The surface covered by this nanobody combines a helical face, where small hydrophobic side chains lie among charged ones, with a neighbouring loop carrying phenylalanine, aspartate, glycine and lysine. It belongs to a bacterial molybdopterin synthase sulfur carrier subunit. All structures and outcomes described here come from computation, and none is a measurement.

Target sequence: MPIKIEIPTPMREITAGASHVTVTGSTVKEALADLVRQYPAIEVKLFNDGKLRQYINIFLNDEDIRYLDDLDTQVKDGELVALIPAVSGG

Starting nanobody: DVQLVESGGGLVQPGGSLRLSCAASESFFSDRIMAWYRQGPGEQRELVAVIFPEGSTVYADSVKGRFTISRDNAKNMVYLLMSNLRPEDTAVYYCNRLSGEPWGQGTQVTVSS

Structure prediction before any mutation:
Amino acid sequence: MPIKIEIPTPMREITAGASHVTVTGSTVKEALADLVRQYPAIEVKLFNDGKLRQYINIFLNDEDIRYLDDLDTQVKDGELVALIPAVSGG
Amino acid sequence: DVQLVESGGGLVQPGGSLRLSCAASESFFSDRIMAWYRQGPGEQRELVAVIFPEGSTVYADSVKGRFTISRDNAKNMVYLLMSNLRPEDTAVYYCNRLSGEPWGQGTQVTVSS
């Protein structure tokens, strides 16, 4: 089973209305790169100057990857990666 | 200023190979996600391959198994080894950081008999 990325509502115009995009990869970083490959316009929403934008929170099966291995967090087939734009604050 | 100089393009027959090089002037290259993109005639620039600072890679399905991205962080270089080239690989190839600016001039790859 492939990995799915849940697209936040404000970005769904970029993904042609899709709320979920199927991607390949074994880590969160690889999944995000595959999402950008499929939907190039989302790149600027997620990355700046070769780094992930800090206001993008990423959850793996409801766990914030900051409490795991960040972008190196392993992702298994059938798991869900959610992109959640954060409000400011820490 | 960040400068990106792509090279290594040319005319090649179907099934042939080319090795593209990208020289970056930016001193912070080693911690950036780098990529090769390509733009065919009348098309939008598309992502081809991505390489992370530690060396993990991601490829577009259309090039997987045929292209290899690599990097030399000490020299601020990114490479794209292209094999088993097809006419649809014809494009101007660019390297950059993900969502980076400015772009270099690119290097033309033409696959034709």
């Amino acid at each position: 089973m492939p990995i799915k990325i849940e697209i936040p509502t404000p970005m769904r115009e970029i993904t042609a209305g899709a709320s979920h995009v199927t991607v390949t990869g074994s880590t969160v970083k690889e999944a995000l790169a595959d999402l950008v490959r499929q939907y190039p316009a989302i790149e600027v929403k997620l990355f700046n100057d070769g780094k992930l934008r800090q206001y993008i929170n990423i959850f793996l099966n409801d766990e914030d990857i900051r409490y795991l291995d960040d972008l190196d967090t392993q992702v298994k087939d059938g798991e869900l990666v959610a992109l959640i734009p954060a409000v400011s604050g820490g | 200023d960040v400068q990106l100089v792509e090279s290594g393009g040319g005319l090649v027959q179907p099934g042939g190979s080319l090795r593209l090089s990208c020289a970056a002037s930016e001193s912070f290259f080693s911690d950036r996600i780098m990529a090769w993109y390509r733009q065919g005639p009348g098309e939008q620039r598309e992502l081809v391959a991505v390489i992370f600072p530690e060396g993990s890679t991601v490829y577009a399905d259309s090039v997987k198994g045929r292209f290899t991205i690599s990097r030399d962080n000490a020299k601020n270089m990114v490479y794209l080894l292209m094999s088993n080239l097809r006419p649809e690989d014809t494009a101007v190839y660019y390297c950059n950081r993900l969502s980076g600016e400015p772009w270099g001039q690119g290097t033309q790859v033409t696959v034709s008999s």

Residues are numbered sequentially along each chain, not by an antibody scheme. At the start, the binder's CDR2 and nearby framework face the target helix from K29 to R37, while CDR1 and CDR3 meet the target loop from F47 to K51.

The first variant, S99G in CDR3, is expected to be a much stronger binder and becomes the working design. Serine hydrogen-bonds to target E43 and the backbone of F47, and rests against both and V44. Glycine gives up these contacts but keeps the backbone hydrogen bonds to target E43 and D49, while binder S56 gains a hydrogen bond to target K29. The gain may come from glycine's freedom to adopt backbone conformations that strain other residues.

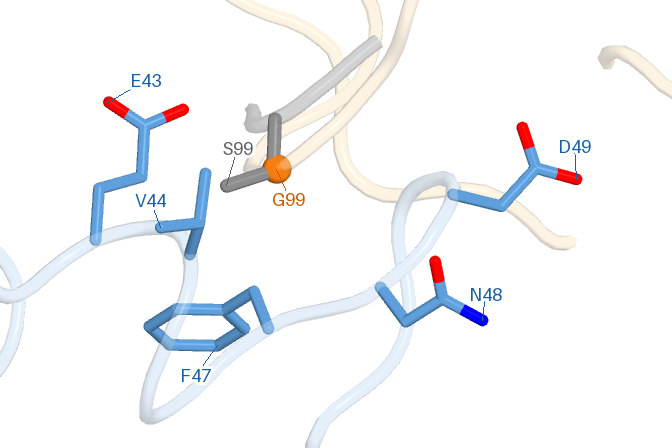
S99G beside target E43, V44, F47 and D49, with the old side chain in gray, the new residue in orange and target residues in blue. Only one of the repeated predictions is pictured each time, with dashes for its possible hydrogen bonds; the text follows the consensus of the predictions, so the two can differ.

S56Y, in CDR2, is expected to help and is carried forward. The serine's hydrogen bond to target K29 gives way to tyrosine packing against E30 and A33. Nearby contacts shift too: binder F52, E54 and V58 settle against target A33, K29 and R37 respectively, while binder L47 leaves target V36. A broad ring probably covers this part of the helix better than a small polar group.

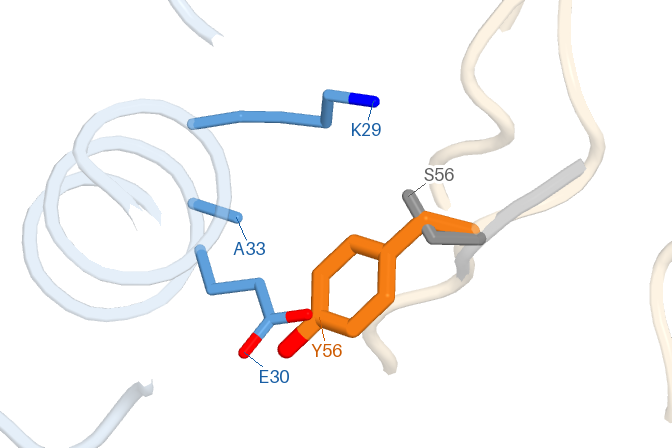
S56Y near target K29, E30 and A33, with the old binder laid onto the new pose.

The CDR1 replacement I33Y is expected to hurt badly, so isoleucine stays. Both residues lie against target F47 and G50 and share a backbone hydrogen bond with G50. The contacts do not explain the loss, though a rigid ring may fit this space poorly.

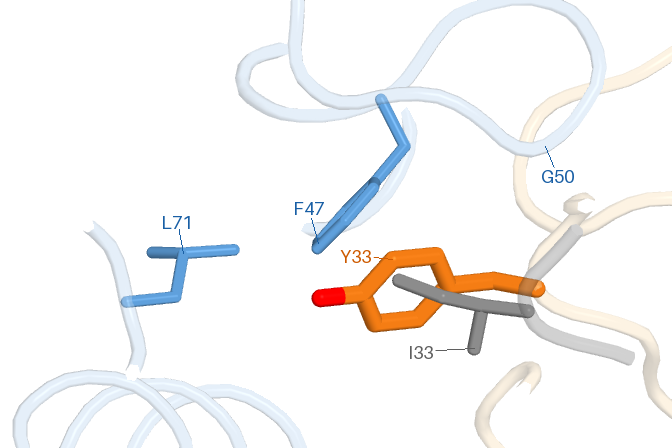
I33Y with target F47, G50 and L71.

With L98I in CDR3, predicted binding is about the same, and leucine is retained. Isoleucine preserves the packing against target E43 and F47 and the backbone hydrogen bond to G50, adding some packing on G50. Either branching pattern appears to suit the site.

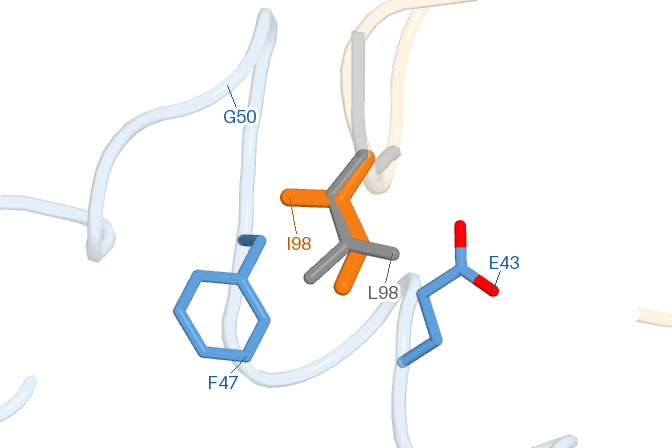
L98I among target E43, F47 and G50.

Next door, R97K is expected to make little difference and is not adopted. Lysine, like arginine, lies against target D49 and forms a salt bridge with it, suggesting that either long, positive side chain can serve.

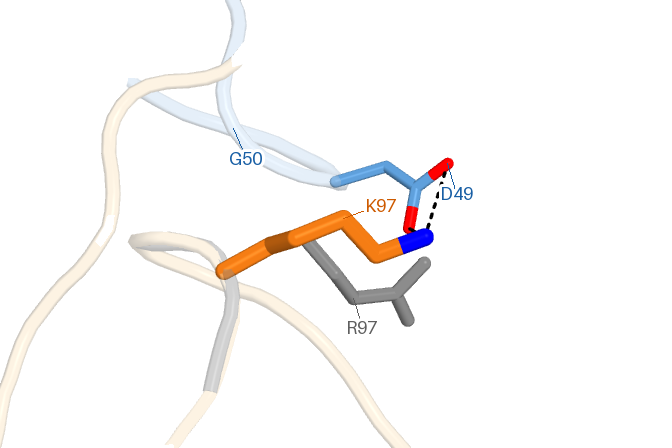
R97K beside target D49 and G50.

R32N, in CDR1, is expected to give a weaker binder. Asparagine keeps the hydrogen bond to the backbone of target D49 and the contact with G50, but loses arginine's packing against K51. Arginine's reach along the loop may be useful, and it remains in place.

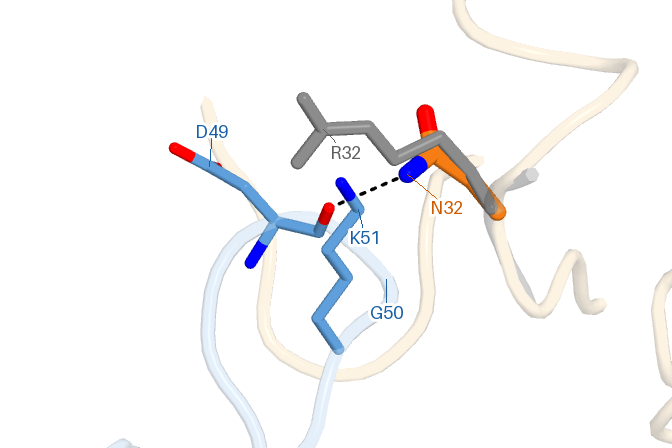
R32N with target D49, G50 and K51.

Enlarging a CDR2 ring through F52W leaves expected binding essentially unchanged, and the working design keeps phenylalanine. Both rings rest on target K29 and A33, so tryptophan's extra surface seems to be tolerated without finding a new partner.

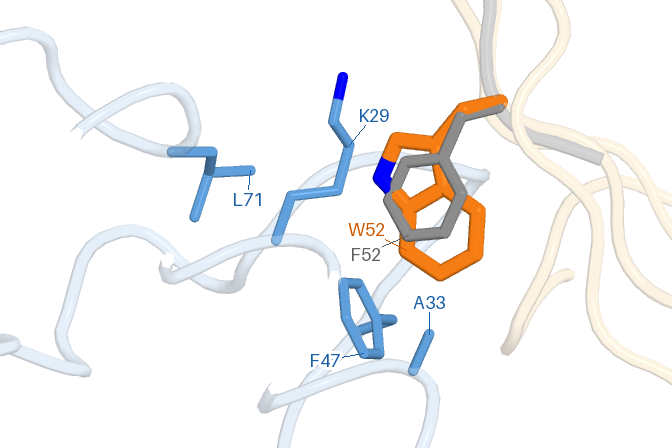
F52W near target K29, A33, F47 and L71.

Back in CDR1, R32G is expected to hurt and is set aside. Glycine only grazes target G50, losing both the hydrogen bond to the D49 backbone and the packing against K51. As with asparagine, reduced coverage of the loop is a plausible cause.

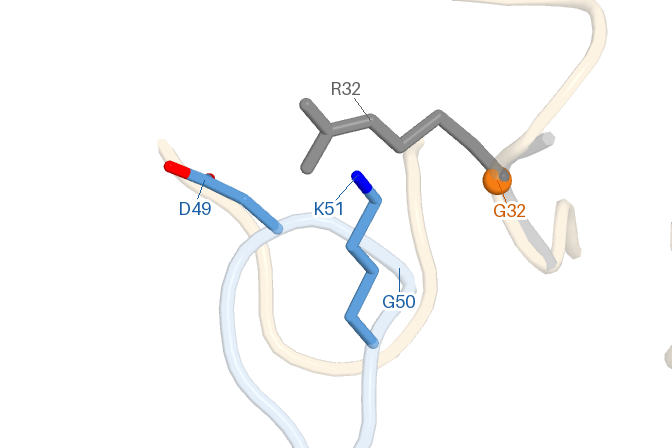
R32G beside target D49, G50 and K51.

The CDR2 variant V58W is expected to be a far weaker binder, and valine stays. Tryptophan keeps valine's contacts with target A33 and R37 and adds a hydrogen bond to the A33 backbone. However, binder F52 and Y56 lose their packing on A33, and binder E54 its packing on target K29. The bulky ring seems to make room for itself at its neighbours' expense.

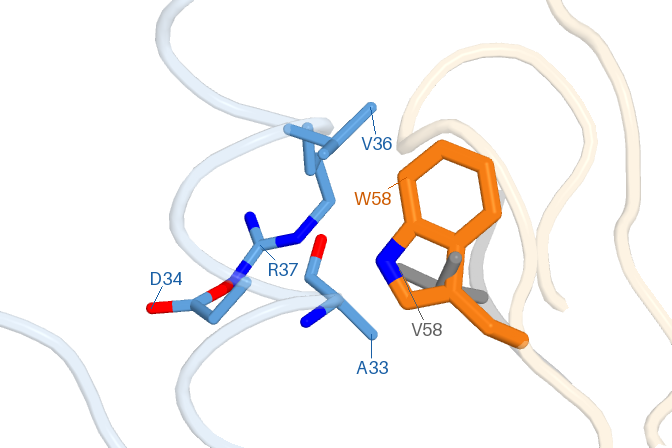
V58W against target A33, D34, V36 and R37.

E54D shortens an acidic side chain in CDR2 and is expected to neither help nor hurt, so it is not taken up. Aspartate retains the salt bridge to target K29, although it no longer packs against that lysine and lies near the like charge of target D72. The charge pairing may matter more than side-chain length.

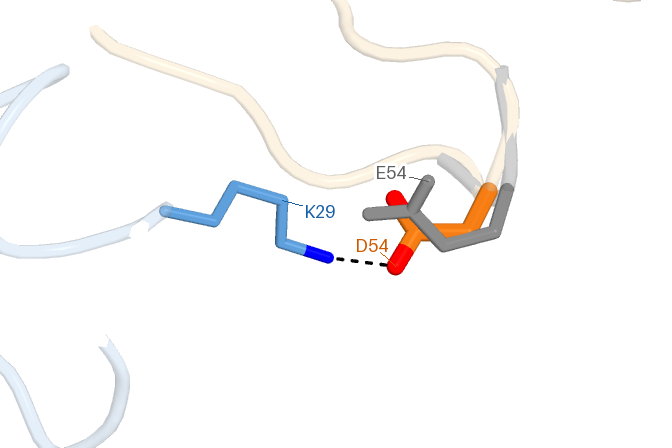
E54D with target K29.

In CDR3, G100H is expected to hurt greatly and is dropped. Glycine scarcely meets target D49, whereas histidine packs against it and forms a hydrogen bond. These added contacts do not account for the result. A side chain here may disturb the conformation of CDR3.

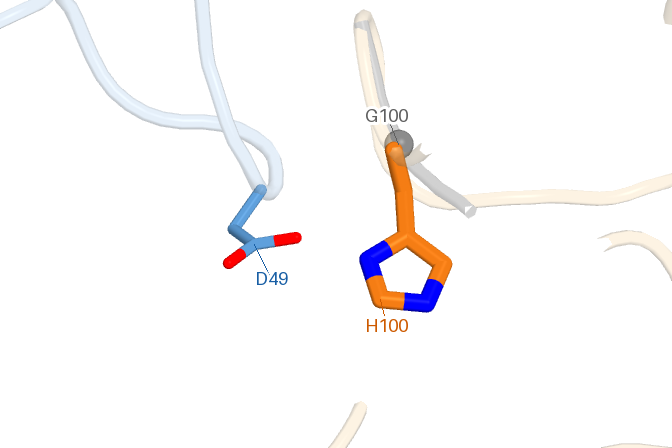
G100H beside target D49.

A much weaker binder is expected from Y56K in CDR2, so tyrosine is kept. Lysine still lies against target E30 and gains a salt bridge to it, but gives up A33. Binder F52, E54 and V58 also lose the packing that arrived with tyrosine. A salt bridge, which must compete with water, is apparently poor compensation for that fit.

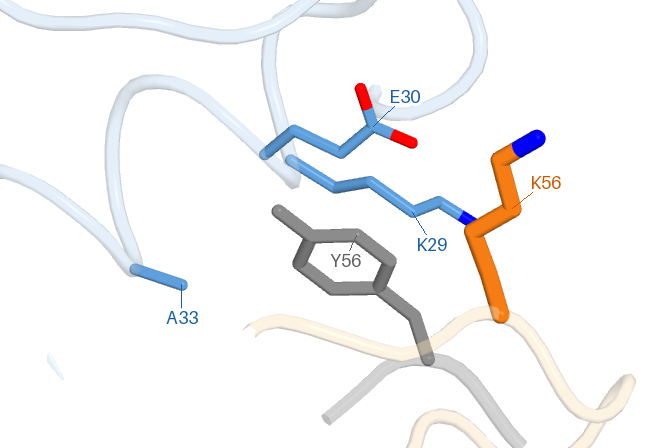
Y56K near target K29, E30 and A33.

G100E, in CDR3, is expected to hurt severely and is discarded. In place of glycine's glancing contact, glutamate brings a negative charge close to target D49. Repulsion may contribute, but since histidine also fares badly, a need for glycine's small size or flexibility better fits both variants.

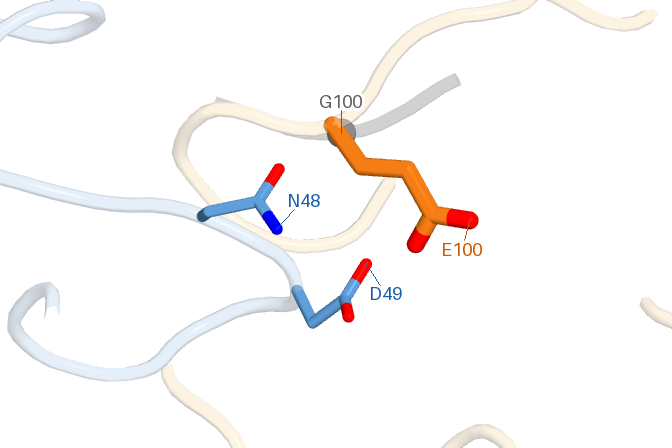
G100E with target N48 and D49.

Removing a hydroxyl from CDR2 with Y59F is expected to have little effect, and tyrosine remains. Either ring only brushes target R37, so the hydroxyl probably has little role at the interface.

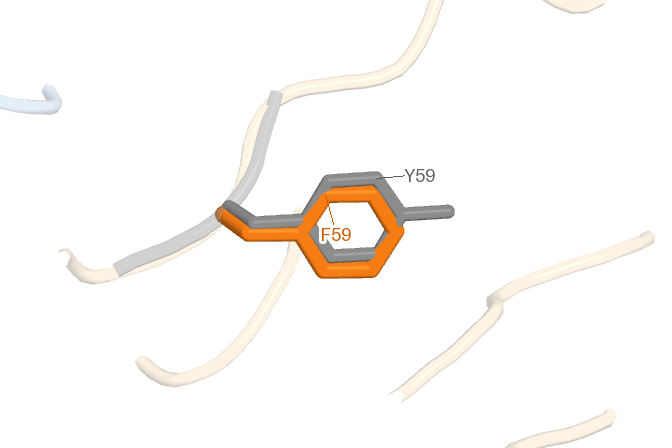
Y59F, with no target residue close enough to be drawn.

The CDR2 variant F52I is expected to be a stronger binder and becomes the working design. Isoleucine keeps phenylalanine's contact with target K29 but not with A33. Binder I33 now reaches target K29 and binder L47 regains target V36, while binder E54 and Y56 lose their packing on K29 and A33 respectively. Since tryptophan is tolerated, simple crowding is an unlikely explanation. The compact, branched chain may instead let the surrounding residues seat more favorably.

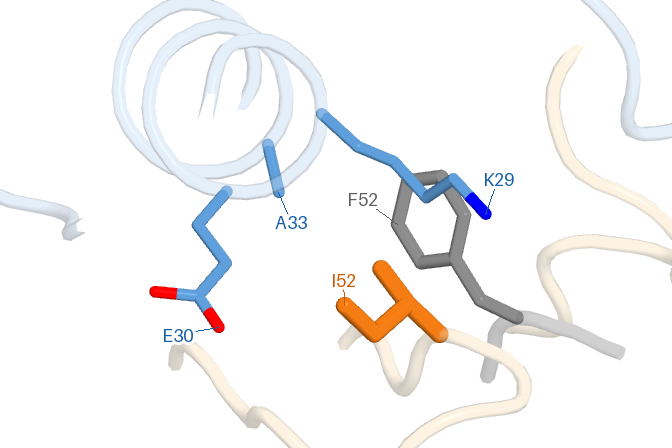
F52I beside target K29, E30 and A33.

R32H, in CDR1, is expected to hurt sharply, so arginine is retained. Histidine still lies against target G50 and K51 but loses the hydrogen bond to the D49 backbone. Binder I33 also stops packing on G50, while binder L98 gains target V36. A looser hold on the loop may contribute, though the contacts do not explain why the penalty exceeds that of glycine in the earlier working design.

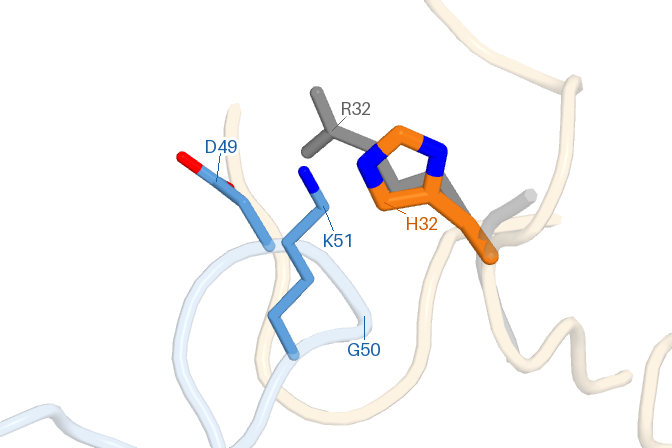
R32H with target D49, G50 and K51.

The best design overall carries S99G/S56Y/F52I. Its interface is modelled with confidence, and it is expected to be a much stronger binder than the starting nanobody.

Final sequence: DVQLVESGGGLVQPGGSLRLSCAASESFFSDRIMAWYRQGPGEQRELVAVIIPEGYTVYADSVKGRFTISRDNAKNMVYLLMSNLRPEDTAVYYCNRLGGEPWGQGTQVTVSS

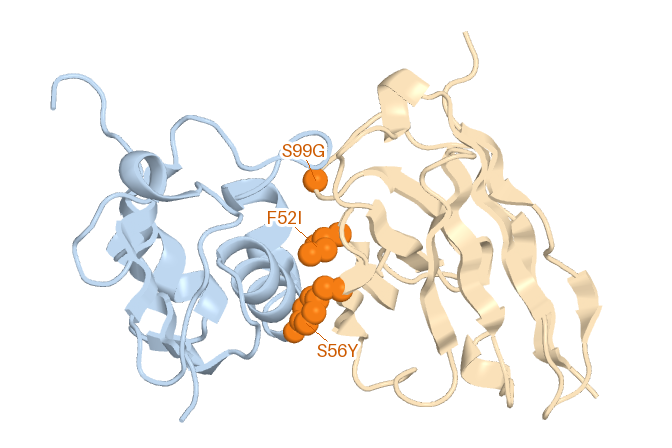
The whole final complex, with the target in pale blue, the binder in pale orange and the side chains that differ from the start as orange spheres.

Along the target loop, the predictions favor a close approach of backbone to backbone, with binder I33 and L98 hydrogen-bonded to target G50 and binder G99 to target D49. They favor glycine at binder positions 99 and 100, and branched aliphatic side chains at 33 and 98 against target F47. Arginine is the preferred residue among those tried at binder position 32, while either arginine or lysine at 97 can pair with target D49.

On the helix, the predictions favor binder I52 against target K29, a tyrosine at binder position 56 over target E30, and a small valine at 58 against target A33 and R37. Either acidic residue at binder position 54 can pair with K29. The framework adds links from binder Y37 to target E43 and from binder D61 to target R37, although no variant tests them. The changes to avoid are large rings at binder positions 33 and 58, shorter residues at 32, lysine at 56, and histidine or glutamate at 100. In these models, an added hydrogen bond or salt bridge does not appear to make up for a poorer fit.